# Binding an acidic and aromatic surface of a WapI family immunity protein

A surface that mixes carboxylates with exposed aromatic rings poses an awkward chemical problem. A binder must cover the rings without stripping the neighbouring charges of water and leaving them unpaired. The target here, a WapI family immunity protein from *Deinococcus pimensis*, presented such a surface, largely on loops. All structures and binding effects described below were computed, and none was measured.

Target sequence: MQLQDGRVSFSLDITNYQFPQIDNDAWEADWLNIRVRLQYAEHTWTHDDPSLTTFEVQAWTDWLEDVAQHLDTFAAWRRSRLTTMIAFTEPNLCFEVLDHHPTGAPATLRVYLGLESRPPFFALLNHVGPDSNPDDVWIEFPLDGRTLRRTIDRLREQLERYPVRVGLPHIPPTT

Starting design, a minibinder of 64 residues in two helices: LEEFIEDFRPKAAYQSGFILYLIERFRESGGENPELRPYIVRKIRRLIYFVKRFLRRLRRILRR

Here is the predicted structure of the unmutated complex.
């Protein structure tokens, strides 16, 4: 996916499975090497990290479809939910959709960057307040129907290249 | 509230299961893979951070 707002950009690409040769082990088959590229004014950074699984990218795509379906009434829909944040098993990346953007877009996509996924220039970015993870930083992008469709289509294209191989392991019942 | 917990539970189970899997692989190798230890430590730190974030969110929900 690629997001741009002036001199600020965020891109996320799947570069490979983390363990390409292991296609049938529920613990190793679905981890992805994720390439994040950040631009903030004259600062740029590329970071490769195994921070998402195939089934998490699928869930994120499905979540973006749900946002797209409610974009016309987003403020009301957002208020009716506990959250419009999507979180993953690894906390390095997180996304939230907010109900307005200064440019007049119907929504805003906030990208949270934590732990190893914080750029070296994180001091220049927005910081999460004291009631959450104070080490996390964020950047925001305008989000409209066109941007949502482009993002969804891009993620689906990458999932076709790197499909789910095993999926979530079966968790044995406890007695 | 139930949706919040049911979103958390499978993610926590998967991450903790993966860490236990990696620990077993490290023990089986007798430490032959020197990069496996720091990788496991990173995953543990990520899980701790994930749980802390979940508990903060849960605390706010319970305050209403």
């Amino acid at each position: 996916m690629q997001l741009q707002d002036g001199r600020v950009s965020f891109s996320l690409d799947i570069t490979n499975y983390q363990f390409p040769q292991i296609d049938n082990d529920a613990w190793e088959a679905d981890w992805l090497n994720i390439r994040v590229r950040l631009q903030y004014a004259e600062h740029t950074w590329t970071h490769d990290d195994p921070s998402l699984t195939t089934f998490e990218v699928q869930a994120w795509t499905d979540w973006l479809e749900d946002v797209a379906q409610h974009l016309d009434t987003f403020a009301a829909w957002r208020r009716s939910r506990l959250t419009t944040m999507i979180a993953f098993t690894e906390p390095n990346l997180c996304f939230e959709v907010l109900d307005h953007h200064p440019t007049g877009a119907p929504a805003t996509l906030r990208v949270y960057l934590g732990l190893e996924s914080r750029p070296p220039f994180f001091a220049l970015l927005n910081h999460v307040g004291p009631d959450s993870n104070p080490d996390d930083v964020w950047i925001e992008f305008p989000l409209d129907g066109r941007t949502l469709r482009r993002t969804i289509d891009r993620l689906r294209e990458q999932l076709e290249r790197y499909p789910v191989r095993v999926g979530l392991p079966h968790i044995p019942p406890t007695t | 509230l139930e949706e919040f917990i049911e979103d958390f539970r499978p993610k926590a189970a998967y991450q903790s299961g993966f860490i236990l899997y990696l620990i077993e692989r490290f023990r089986e190798s007798g430490g032959e893979n020197p990069e496996l230890r720091p990788y496991i430590v990173r995953k543990i730190r990520r899980l701790i951070y994930f749980v802390k974030r979940f508990l903060r969110r849960l605390r706010r929900i319970l305050r209403r």

In each round, a script made substitutions in the parent sequence, the best design up to that point. Substituted residues always belong to the binder, and their contact partners to the target.

## The surface around target E90 and P91

Round 1 introduced F4Y/R46I. F4 had rested against target L82, while R46 had formed salt bridges with D49, E90 and E116. The variant came out behind in the prediction and could not be placed reliably on the target. Isoleucine cannot pair with carboxylates, a plausible cause, although F4Y may have contributed.

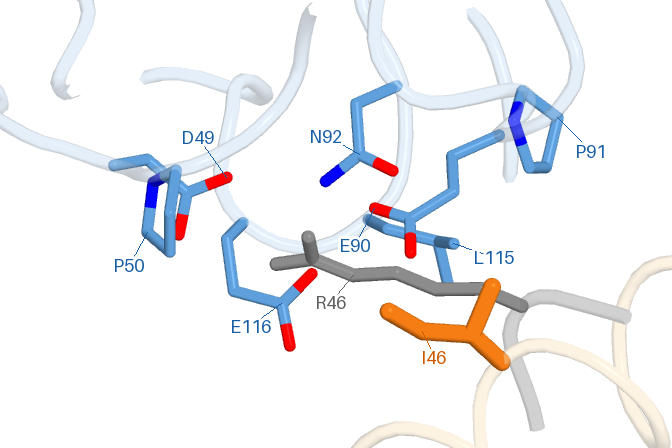
R46I beside target D49, E90 and E116, with the old side chain gray, the new one orange and target residues blue. The close-ups each come from a single predicted structure, whose polar contacts are dashed; some don't hold up in repeat predictions, and the text doesn't count them.

F4A/Y21G/R46K/F50I, in round 2, revisited both positions. It also replaced Y21, which hydrogen-bonded to target D25 and E28, and F50, which grazed F88, T89 and P91. A predicted loss followed, with no dependable binding mode. Lysine retained the charge, so either arginine's broader hydrogen bonding mattered or the other substitutions did the damage.

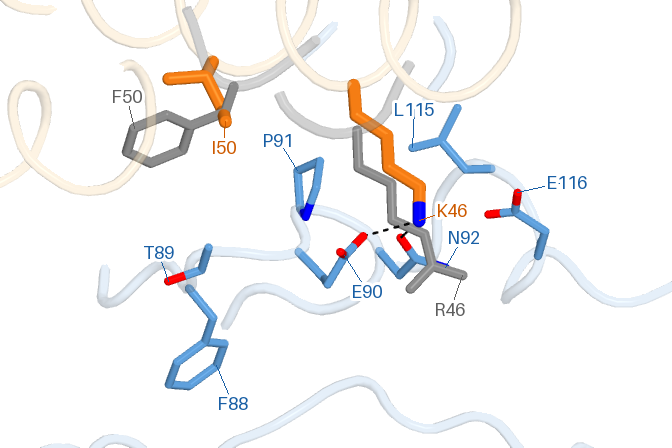
R46K and F50I near target F88, E90, P91 and E116.

Round 3 tried F18M/R46M, replacing a ring that lay against target W27 and W31 along with the salt-bridging arginine. The prediction put it behind, its placement uncertain. Methionine probably could not stand in for the ring, the charge, or both.

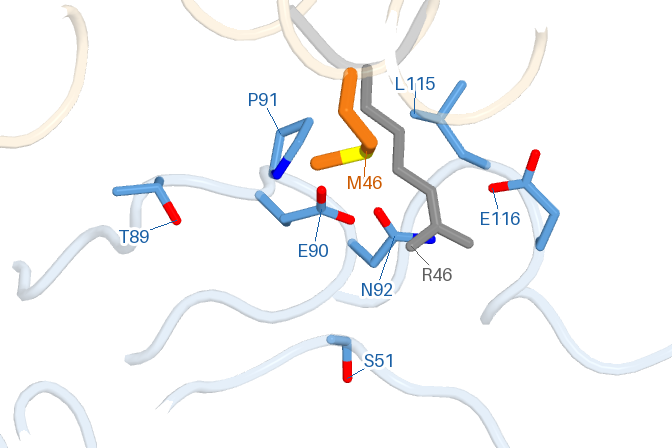
R46M, laid onto the parent's pose, near target E90, N92 and E116.

In round 4 came Y14W/R46L/Y49S/F50N. Y14 had nestled among target W27, W31, F55, T89, L168 and P169, and Y49 had covered P91 and L115, near the regions held by R46 and F50. This was a predicted loss without a settled pose. Tryptophan may have crowded its niche, but so broad a change left the cause open.

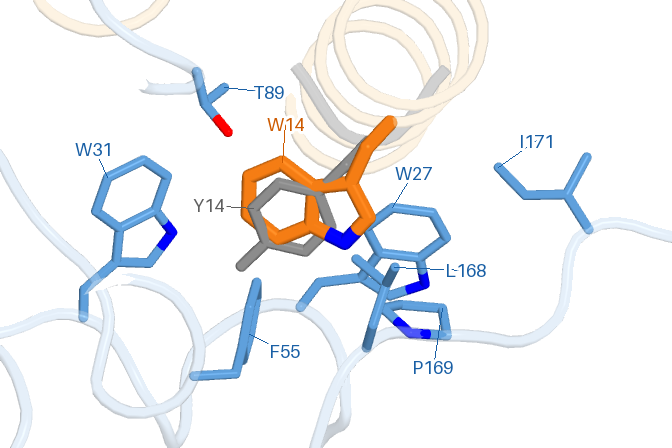
Y14W among target W27, W31, F55 and L168.

Round 5 combined Q15K/F50L/R53K/R56Y. Q15 had hydrogen-bonded to target E90, F50 and R53 had lain by P91, and R56 had bonded to the backbone of S132. The design fell behind in the prediction. No trustworthy complex emerged to explain why.

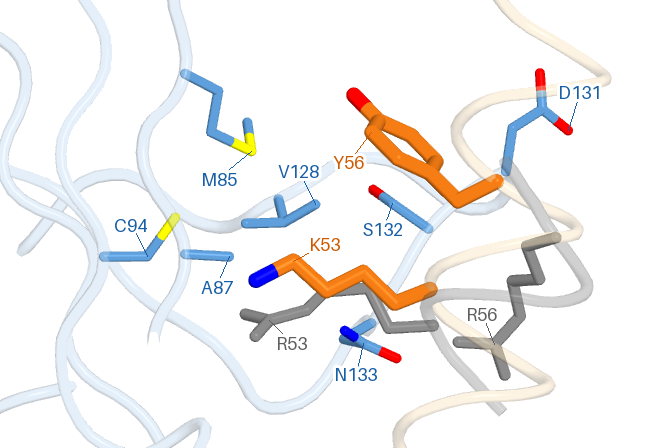
R56Y and R53K, laid onto the parent's pose, near target D131, S132 and N133.

Round 6 tested R45N/R46Y/Y49R, exchanging both arginines that paired with target E116 and the tyrosine over P91. The result was a predicted loss, and the binding mode was unresolved. An arginine one turn along the helix apparently could not compensate for those removed.

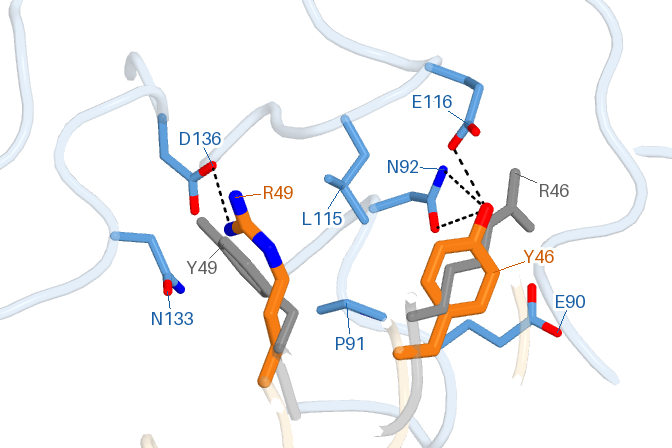
R46Y and Y49R near target E90, P91, E116 and D136.

## The W27 loop and the second helix

Round 7 made F18H/R56I, at the ring against target W27 and W31 and the arginine bonded to S132. It gave a large predicted gain and became the parent sequence. H18 kept the tryptophan contacts and added hydrogen bonds to E28 and the W27 backbone, whereas I56 only skimmed D131 and S132. A ring that also satisfied polar groups seemed the likelier source of the gain, though neither substitution was tested alone.

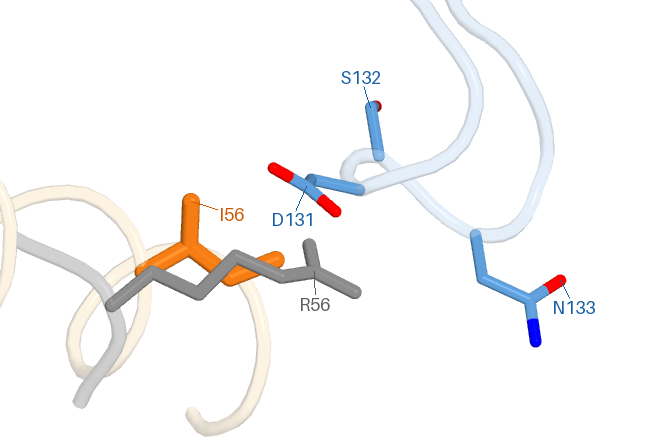
R56I beside target D131, S132 and N133.

L1F/Y39L/R57M followed in round 8. L1 had brushed target L82, Y39 now lay against F19 and hydrogen-bonded to E28, and R57 rested on M85. The variant came out behind in the prediction. F1 and M57 preserved their predecessors' contacts, but L39 made no lasting ones, which pointed to position 39.

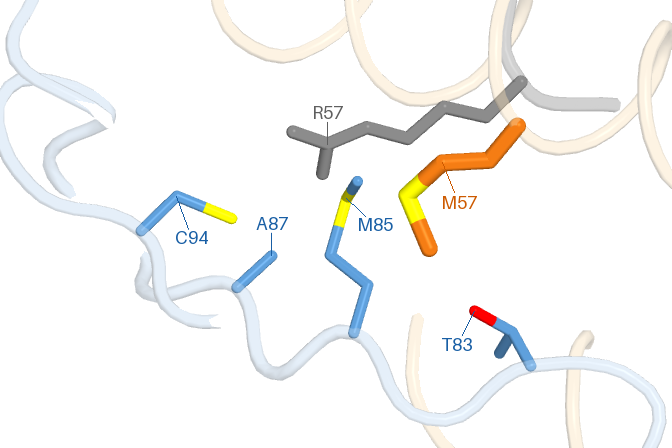
R57M near target T83, M85 and C94.

Round 9 brought F4H/R46Q/R60A/R64F. R46 still bridged target D49, E90 and E116, while F4 and R64 were marginal and R60 had no regular partner. The predicted loss was large. Q46 stayed against E90, P91 and L115 and hydrogen-bonded to N92, but its position's salt bridges were gone. Since the other positions had contributed little contact, the missing charge was the probable cause, even though binder R42 now reached D49.

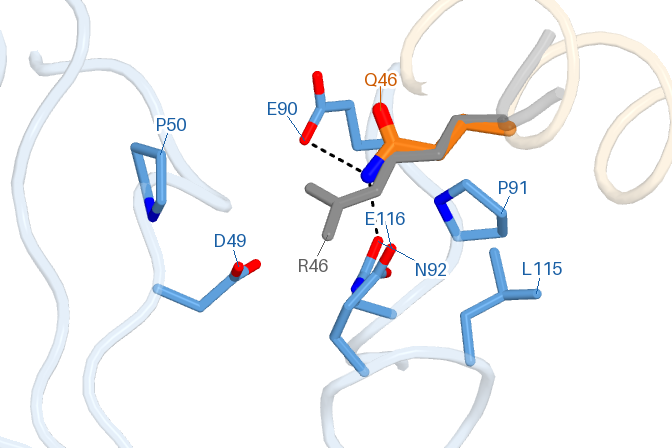
R46Q among target D49, E90, N92 and E116.

## Target E28 and the rim around P91

For round 10 the substitutions were Q15A/Y39R/R53L/L55F. Q15 had hydrogen-bonded to target E90, Y39 to E28, and R53 to the P91 backbone while also pairing with D136. L55 had no steady partner. This design came out ahead in the prediction and was carried forward. R39 kept the F19 contact and formed a salt bridge with E28, L53 settled against N133, A15 grazed T89, and binder F55 stayed clear of the target. The ion pair with E28 may have outweighed the polar contacts surrendered.

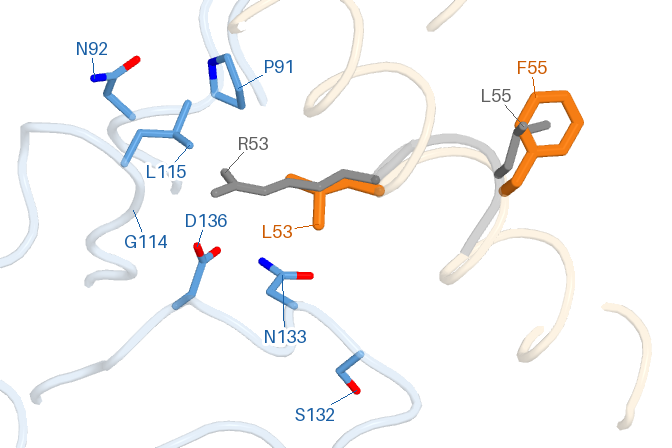
R53L and L55F near target P91, N133 and D136.

Round 11 applied R25Y/I56L to an arginine paired with target E28 and an isoleucine at the fringe of D131 and P134. A large predicted loss resulted, with no credible pose. The removed salt bridge looked more consequential than the exchange of leucine for its isomer.

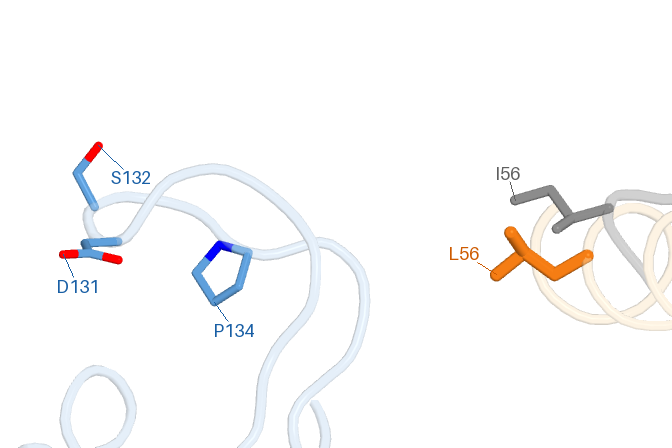
I56L near target D131, S132 and P134.

R25G/F50I, in round 12, replaced the same arginine together with F50, which now sat firmly against target F88, T89 and P91. It finished far behind in the prediction and could not be positioned with confidence. This again implicated R25, although glycine can also weaken a helix and branched isoleucine may have fitted poorly.

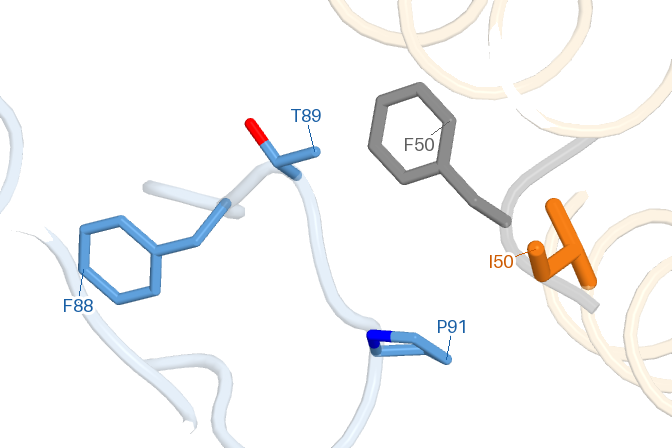
F50I beside target F88, T89 and P91.

Round 13 introduced E24R/Y49M/F50L. E24 had no consistent contact, Y49 covered target P91 and L115 and hydrogen-bonded to D136, and F50 lay on F88, T89 and P91. The outcome was a predicted gain, and the variant became the parent sequence. M49 retained the nonpolar contacts without the hydrogen bond, L50 touched more lightly, and binder K11 gained contact with F88. R24 found no partner, but its charge may have suited the acidic target at a distance. The contacts alone did not account for the gain.

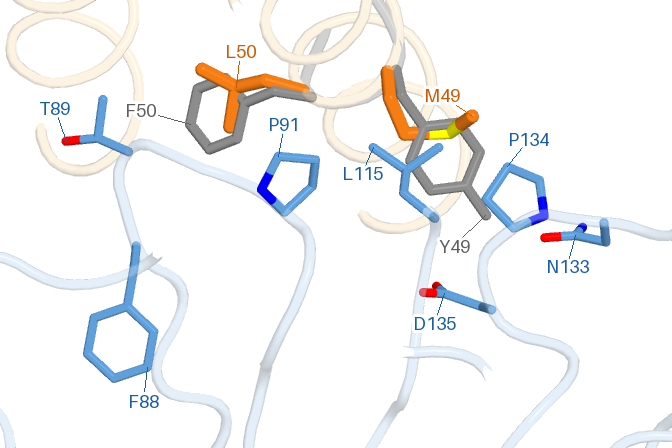
Y49M and F50L near target F88, P91 and L115.

## The first helix and the periphery

In round 14, K11Y/A15N/R57N altered a lysine that bonded to the backbone of target A87 and lay along F88 and T89, an alanine near T89, and an arginine over M85 and C94. The prediction showed a large loss and no reliable arrangement. Long, flexible side chains at 11 and 57 may have been needed to reach this surface.

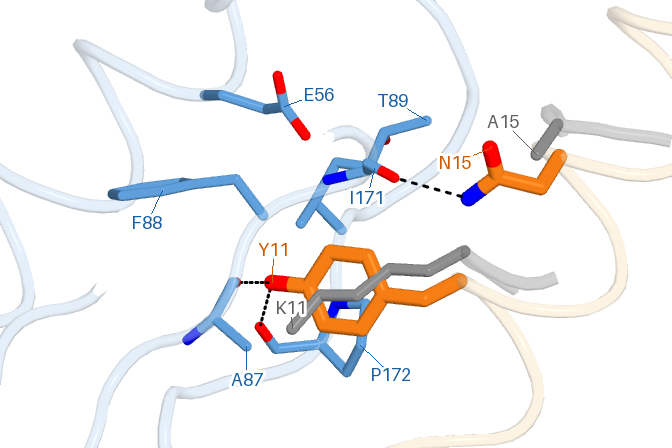
K11Y and A15N near target A87, F88 and T89.

Round 15 made P38A/R59K, at positions without steady target contact. The variant drew about level in the prediction, and the parent sequence was retained. Neither new residue engaged the target, consistent with both lying outside the interface.

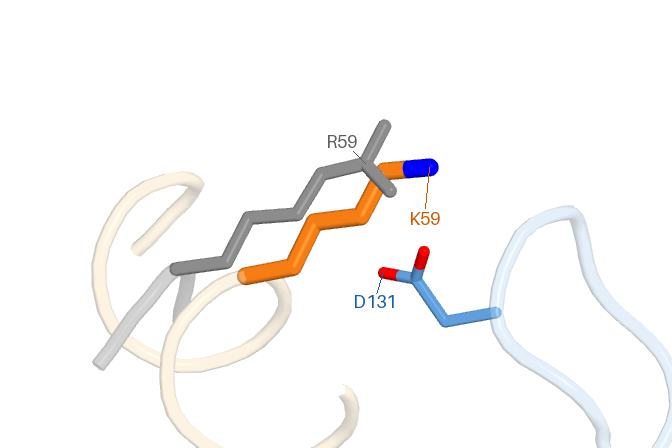
R59K near target D131.

H18F/Y21R was examined in round 16. H18 had bonded to target E28 and the W27 backbone, and Y21 had bonded to D25 while lying on W27 and E28. The design came out far behind in the prediction, its pose undetermined. Losing either residue could have loosened the hold on this loop.

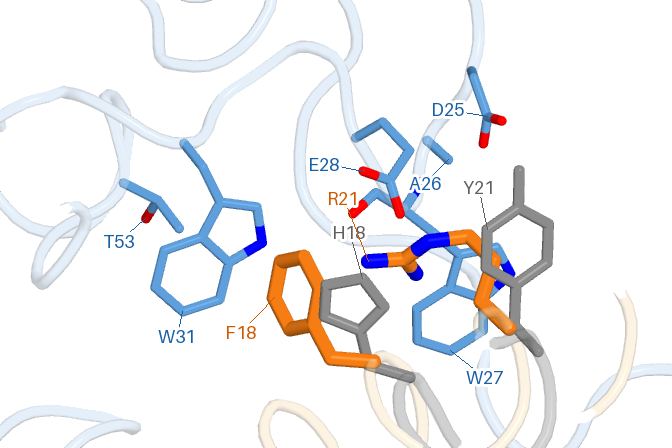
H18F and Y21R, laid onto the parent's pose, near target D25, W27, E28 and W31.

Round 17 tested F4Y/A13S/G17A/H18F. Besides the histidine, it replaced F4 against target T83, and A13 and G17, which lightly touched I171 and W27 respectively. It brought a large predicted loss. Y4 only brushed L82, S13 lost contact and A17 met W27. F18 still lay against both tryptophans but lacked the hydrogen bonds, whose importance would explain rounds 7, 16 and 17 together.

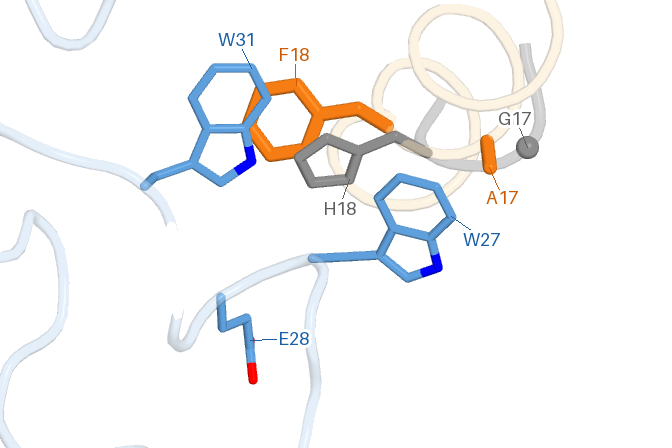
H18F and G17A beside target W27, E28 and W31.

## The complex as a whole

The best design was that of round 13, carrying Q15A/F18H/E24R/Y39R/Y49M/F50L/R53L/L55F/R56I. It came out far ahead of the starting design in the prediction, with a confidently modelled interface.

Final sequence: LEEFIEDFRPKAAYASGHILYLIRRFRESGGENPELRPRIVRKIRRLIMLVKLFFIRLRRILRR

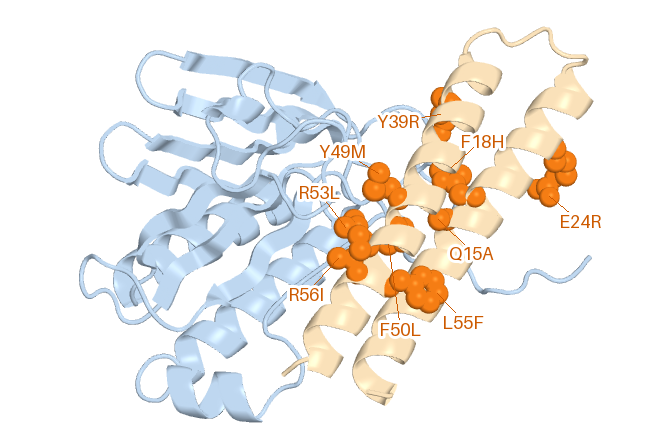
The final complex, with the target pale blue, the binder pale orange and side chains that differ from the start as orange spheres.

The predictions favored positive charge directed at the target's carboxylates: binder R46 among D49, E90 and E116, K43 beside E90, and R25 and R39 at E28. Around target W27 and W31, they favored rings able to hydrogen-bond, namely binder Y14, H18 and Y21. Binder K11 along target A87 to T89 and R57 over M85 and C94 supplied long side chains, while methionine at 49 and leucine at 50 sufficed near target P91. Because substitutions always came in groups, these individual roles remain inferences. The changes to avoid, on this computed evidence, were replacing R46 or R25, returning position 18 to phenylalanine, and shortening position 39 to leucine.